Designing a minibinder against a Legionella YrhA family protein

The binder covers a mixed surface on its target, a YrhA family protein from Legionella. Nonpolar and aromatic side chains from strands, loops and a helix lie beside exposed backbone groups and an acidic loop. All structures and binding outcomes here are computed predictions, and none is measured in an experiment.

Target sequence: MMSIEILIDKINDELKEYETSGIPSPTDDEELVKFKKEIKEKFNYTIPLAFEKLLSYSNGVMFNGLIIWPTQKYWLFQESFAEANSNLRETFNEDYFYFGNRDEELYIYNPNTDIYQGIEYIGETAWVEFDDPEAMFEFMLNRSLEE

The starting binder is helical and has 94 residues: MRKQRVRDMISSVPLILAEVLKKLPEFLENYEEFKEFLREEIERLPQYDYLLERTGLSREEVLDEFMEYIKRLFEKRHGREFAERVLEEMERGR

Predicted complex (target, then binder):
Amino acid sequence: MMSIEILIDKINDELKEYETSGIPSPTDDEELVKFKKEIKEKFNYTIPLAFEKLLSYSNGVMFNGLIIWPTQKYWLFQESFAEANSNLRETFNEDYFYFGNRDEELYIYNPNTDIYQGIEYIGETAWVEFDDPEAMFEFMLNRSLEE
Amino acid sequence: MRKQRVRDMISSVPLILAEVLKKLPEFLENYEEFKEFLREEIERLPQYDYLLERTGLSREEVLDEFMEYIKRLFEKRHGREFAERVLEEMERGR
Repeated sequence: MMSIEILIDKINDELKEYETSGIPSPTDDEELVKFKKEIKEKFNYTIPLAFEKLLSYSNGVMFNGLIIWPTQKYWLFQESFAEANSNLRETFNEDYFYFGNRDEELYIYNPNTDIYQGIEYIGETAWVEFDDPEAMFEFMLNRSLEE
Repeated sequence: MRKQRVRDMISSVPLILAEVLKKLPEFLENYEEFKEFLREEIERLPQYDYLLERTGLSREEVLDEFMEYIKRLFEKRHGREFAERVLEEMERGR
């Protein structure tokens, strides 16, 4: 399994080939500190190091149906991580933390089980599970590159 | 290309998809009302003007792409029976 950095580089190379609007920027250290504080205050949640690492390479991902939410709305992103989580927790399961989606599939962390999962929007059981968040992000990024 | 980018950007807002799925029974009975609802949701997106600028698409072209995306999701999802389950799940979450 390729690392998150390598997968992000591959995605960005693909985007440069056909997207004239640019690519997502890395999250700088100051923005990351603000983001971590915001998420702790709003959700009493500490984001995993794997997500911090991903954001340091790319502040959000939008590629081939894959979305991973950024720290703030910018570029083509319509919602931040905080906004998406606020809306999804109000509409769907309020206990989950939501990292992104691929079409109707959501990628989440369930703090009650300590498991990361890919689930479908409509009340369905998980169709894939991950022991750690790095595996989940690597899976998501790889899945976007395979299509 | 630019049309695929539109679909990716709109799909990045699960709230819109959730609202569409919640209203699915109404939409199955009145396509024009569904189209207008979707237009209003898309036009409220914070980055909508930026989307138009970057893609060069017209407002109607963007709406058509999102309609097409939603139609394909519904066709994938078993139609009426699936829509009814979505509505139940959303009502239960309230």

Each design is made from, and compared with, the best one so far, called the parent.

What does Ser12Ile/Leu17Ser do? Ser12, in the binder's first helix, rests against target Ile67, and Leu17, in its second, against target Tyr121.

Prediction: The pair is expected to reduce affinity and is dropped. The binder can no longer be placed reliably. Branched isoleucine may crowd a small site, or serine may give up nonpolar contact with the tyrosine ring, but the effects cannot be separated.

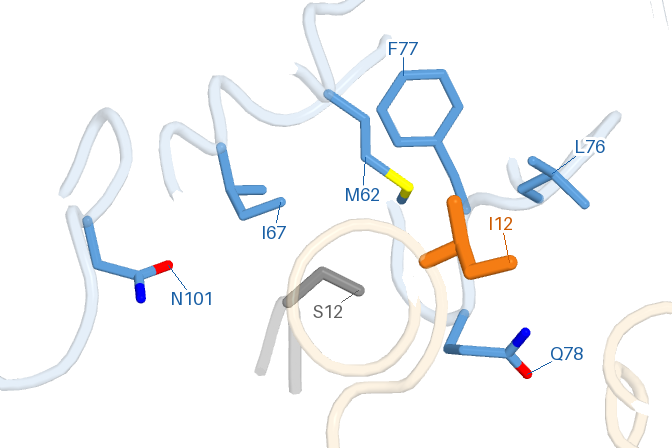
Ser12Ile near target Ile67, Gln78 and Asn101, with the old side chain gray, the new one orange and target residues blue. Throughout, dashed lines are the polar contacts of just the one model drawn; the text goes by what most predictions agree on, which may be fewer bonds.

How does Phe82Trp fare? Phe82, in the binder's sixth helix, has no consistent contact with the target.

Prediction: Expected affinity is about the same, and the parent stays. Tryptophan makes no lasting contact either, which probably explains the indifference.

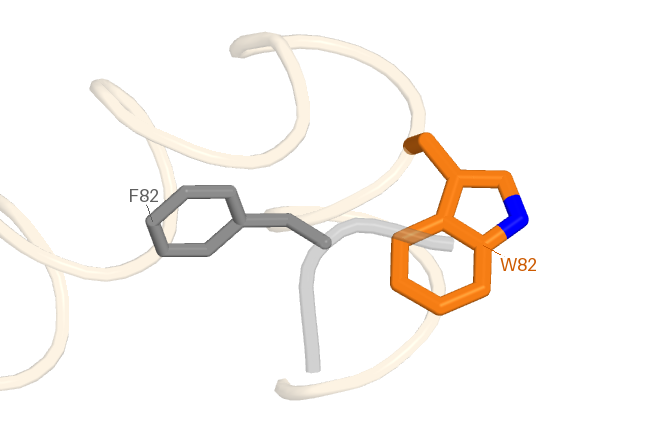
Phe82Trp, with no target residue near enough to show.

What follows from Met9Arg? Met9, in the binder's first helix, lies against target Leu76.

Prediction: This replacement is expected to reduce affinity, so methionine remains. No dependable bound arrangement emerges, plausibly because a charged group is a poor partner for leucine.

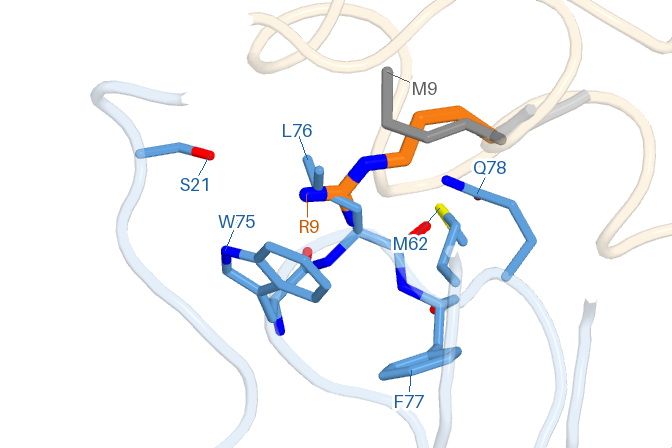
Met9Arg near target Met62, Trp75 and Leu76.

What about Arg5Phe? In the binder's first helix, Arg5 touches target Leu76, forms a salt bridge with target Glu19 and hydrogen-bonds to the backbone of target Met62.

Prediction: Affinity is expected to change little, and the parent is retained. Phenylalanine keeps only the Leu76 contact. New packing elsewhere, including binder Leu15 against target Leu88, may offset the lost polar bonds.

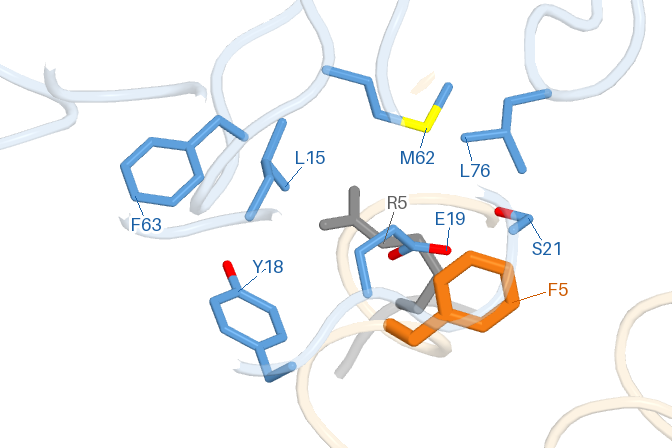
Arg5Phe near target Glu19, Met62 and Leu76.

What happens with Pro14Glu? Pro14 begins the binder's second helix, nestled among target Trp69, Leu88 and Tyr121.

Prediction: Reduced affinity is expected, and proline stays. The binder's placement becomes uncertain. Burying a carboxylate among these largely nonpolar side chains would probably be costly.

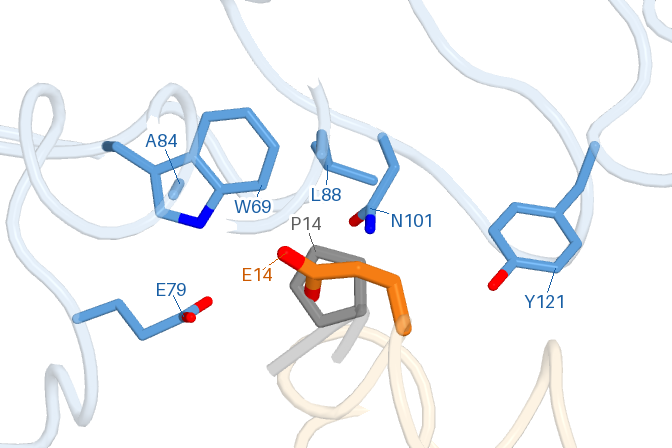
Pro14Glu among target Trp69, Glu79, Leu88 and Tyr121.

How does Gln47Phe compare? From a binder loop, Gln47 hydrogen-bonds to the backbone of target Trp75 and meets target Gln78 through packing and a bond from its own backbone.

Prediction: The replacement is expected to leave affinity roughly level and is not adopted. Phenylalanine still leans on Gln78, but both hydrogen bonds go. They may matter little, or new contacts such as binder Arg7 against target Gly65 may compensate.

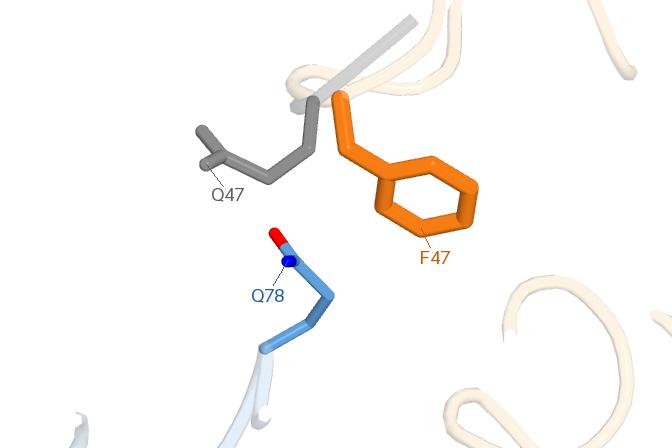
Gln47Phe beside target Gln78.

What does Gln4Ser/Ser11Asn do in the binder's first helix? Gln4 grazes target Asn64, while the backbone of Ser11 hydrogen-bonds to target Asn101.

Prediction: Together they are expected to enhance affinity greatly, and this design becomes the parent. Ser4 has no persistent contact, and Asn11 keeps the backbone bond. Binder Lys3 and Pro14 now touch target Tyr18 and Ala84, respectively, and binder Ser12 bonds to the backbone of target Gln78. The binder may sit more snugly, though this design alone cannot credit either replacement.

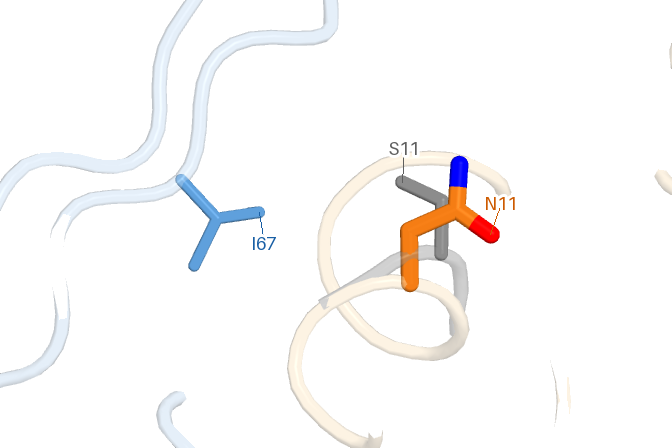
Ser11Asn beside target Ile67.

What happens when Asn11Ser restores the serine alone? The backbone of binder Asn11 bonds to target Asn101.

Prediction: The reversal is expected to reduce affinity, so asparagine stays. Serine holds the same bond, but the binder loses its contact with target Ala84 and its bond to the backbone of target Gln78. Asn11 therefore contributes, perhaps by helping to seat its neighbours.

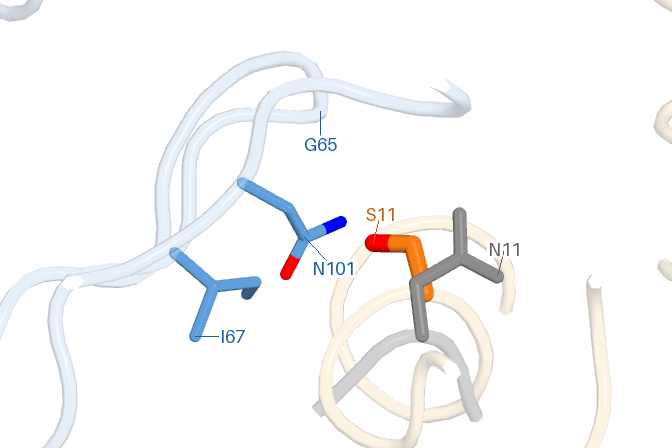
Asn11Ser near target Gly65, Ile67 and Asn101.

What comes of Arg77Gln? Arg77, in the binder's fifth helix, only brushes target Ile122.

Prediction: Expected affinity falls, and arginine is kept. Glutamine settles against Ile122, but contacts with target Ala84 and the backbone of target Asn64 disappear. Removing positive charge near the acidic loop may also hurt.

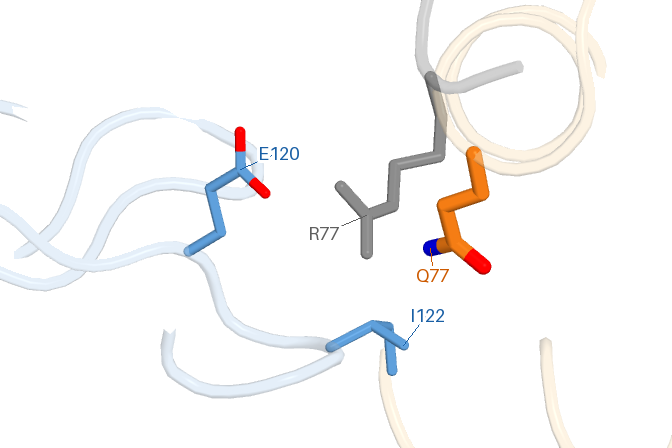
Arg77Gln near target Glu120 and Ile122.

How does Asp8Asn fare? Asp8, in the binder's first helix, lies against target Met62 and hydrogen-bonds to the target backbone at Asn64 and Gly65.

Prediction: It is expected to enhance affinity and is carried forward. Asn8 keeps the Met62 and Gly65 contacts, while binder Arg7 now bonds to the Asn64 backbone. Binder Asn11 gains a bond to Gly65 and touches target Ile67. A neutral amide, able to donate and accept hydrogen bonds, may suit this backbone better than a carboxylate.

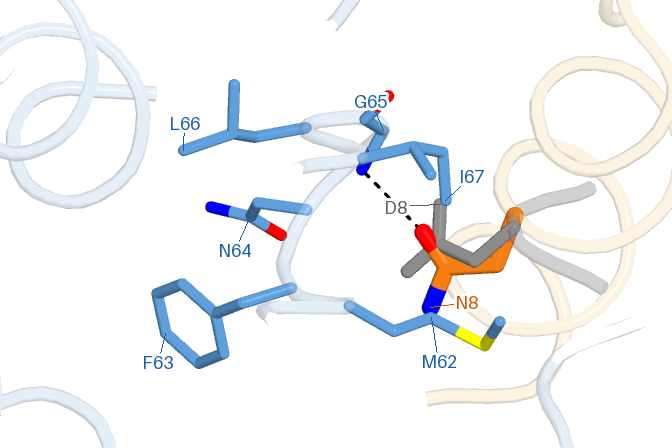
Asp8Asn near target Met62, Asn64 and Gly65.

What about Glu41Leu? Glu41, in the binder's third helix, makes no regular contact with the target.

Prediction: Enhanced affinity is expected, making this the parent. Leucine has no stable target contact either. Binder Arg54 gains a hydrogen bond to target Ser21, while binder Asn11 loses its bond to target Gly65. These shifts do not explain the gain.

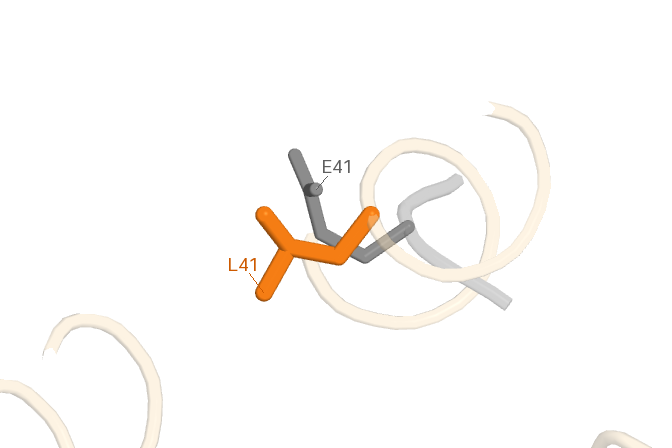
Glu41Leu, with no target residue near enough to show.

What follows from Leu73Ala? Leu73, in the binder's fifth helix, rests on target Asp103.

Prediction: This is expected to reduce affinity sharply, and leucine remains. Alanine no longer engages the target, and contacts near the binder's amino terminus also vanish. Leucine's bulk probably supports the helix against the acidic loop.

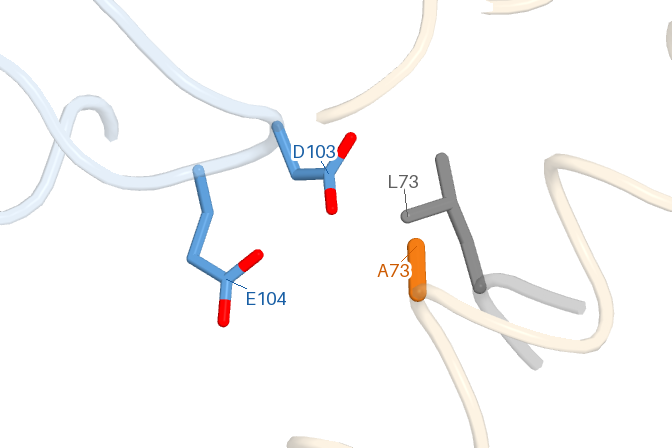
Leu73Ala near target Asp103 and Glu104.

What does Arg54Glu do? Arg54, in the binder's fourth helix, hydrogen-bonds to target Ser21.

Prediction: The charge reversal is expected to enhance affinity and joins the parent. Glu54 makes no sustained contact. Elsewhere, binder Arg77 gains a salt bridge with target Glu104, and binder Arg2 trades its earlier partners for target Tyr18. The benefit may be indirect.

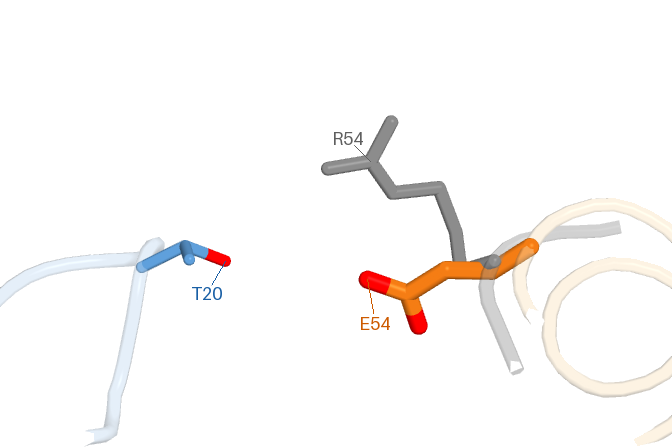
Arg54Glu beside target Thr20.

How does Glu54Val/Lys76Arg compare? Binder Glu54 has no regular target partner, while Lys76, in the fifth helix, forms a salt bridge with target Asp103 near the like charge of target Arg102.

Prediction: A large reduction in affinity is expected, so neither is kept. Val54 skims target Thr20, and Arg76 pairs with both target Asp103 and Glu104. However, binder Pro14 and Leu17 lose contact with target Glu79 and Asn101, respectively. Disturbed central packing may outweigh the added salt bridge, though neither replacement can be singled out.

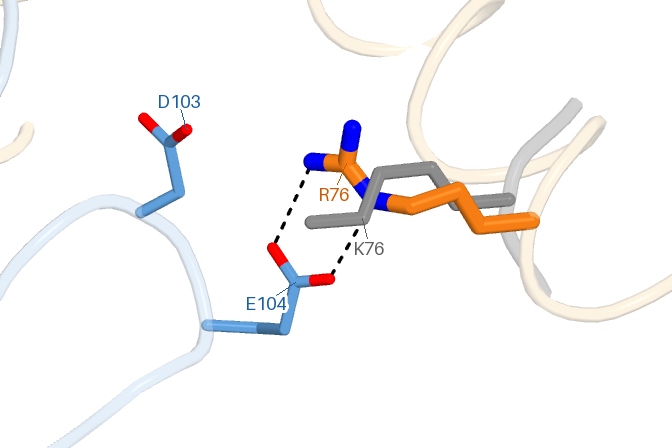
Lys76Arg near target Asp103 and Glu104.

What does Asn11Ser do in this parent? Binder Asn11 now touches target Gly65 and Ile67, keeps its backbone bond to target Asn101, and hydrogen-bonds to both the backbone and side chain of target Asp103.

Prediction: Serine is expected to reduce affinity greatly, and the parent stands. No reliable bound structure results. The shorter side chain probably cannot span this network, which may explain why the reversal costs more than before.

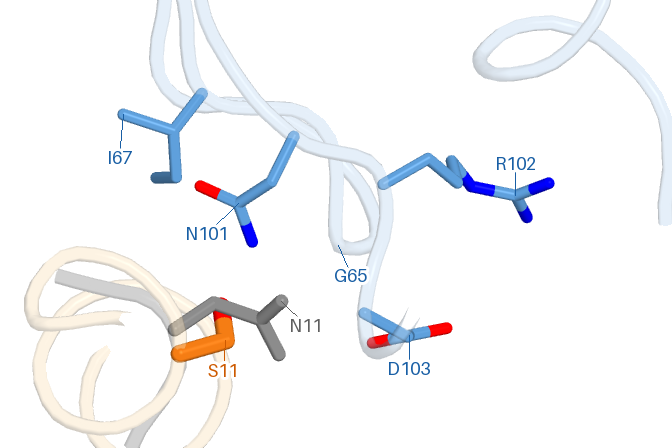
Asn11Ser near target Gly65, Ile67, Asn101 and Asp103.

The best design overall carries Gln4Ser/Asp8Asn/Ser11Asn/Glu41Leu/Arg54Glu. Its interface is modelled with confidence, and its expected affinity is far above that of the start.

Final sequence: MRKSRVRNMINSVPLILAEVLKKLPEFLENYEEFKEFLRELIERLPQYDYLLEETGLSREEVLDEFMEYIKRLFEKRHGREFAERVLEEMERGR

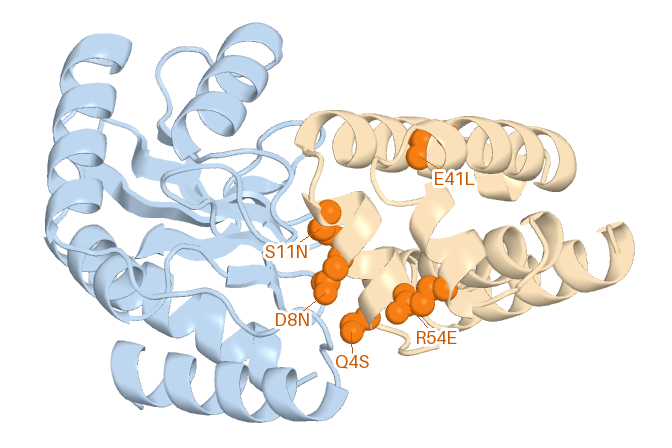
The whole final complex, with the target pale blue, the binder pale orange and side chains that differ from the start as orange spheres.

Against this target, the predictions favor neutral amides at binder positions 8 and 11, where they meet the target's Gly65 region and, for Asn11, target Asp103. They favor nonpolar side chains at Met9, at Pro14 against target Trp69 and Leu88, and at Leu73, where bulk appears necessary to reach Asp103. Binder Leu15, Leu17, Ala18 and Leu21 extend the packing across target Thr91, Phe92, Tyr121 and Ile122, although none is tested alone. Binder Lys76 and Arg77 supply positive charge to the acidic loop. Leu41 and Glu54 are also preferred, despite lacking direct contacts.

The predictions argue against arginine at binder position 9, glutamate at 14, shorter side chains at 11 or 73, and glutamine at 77, as well as the pairs Ser12Ile/Leu17Ser and Glu54Val/Lys76Arg. The aromatic replacements at 5, 47 and 82 bring no expected gain.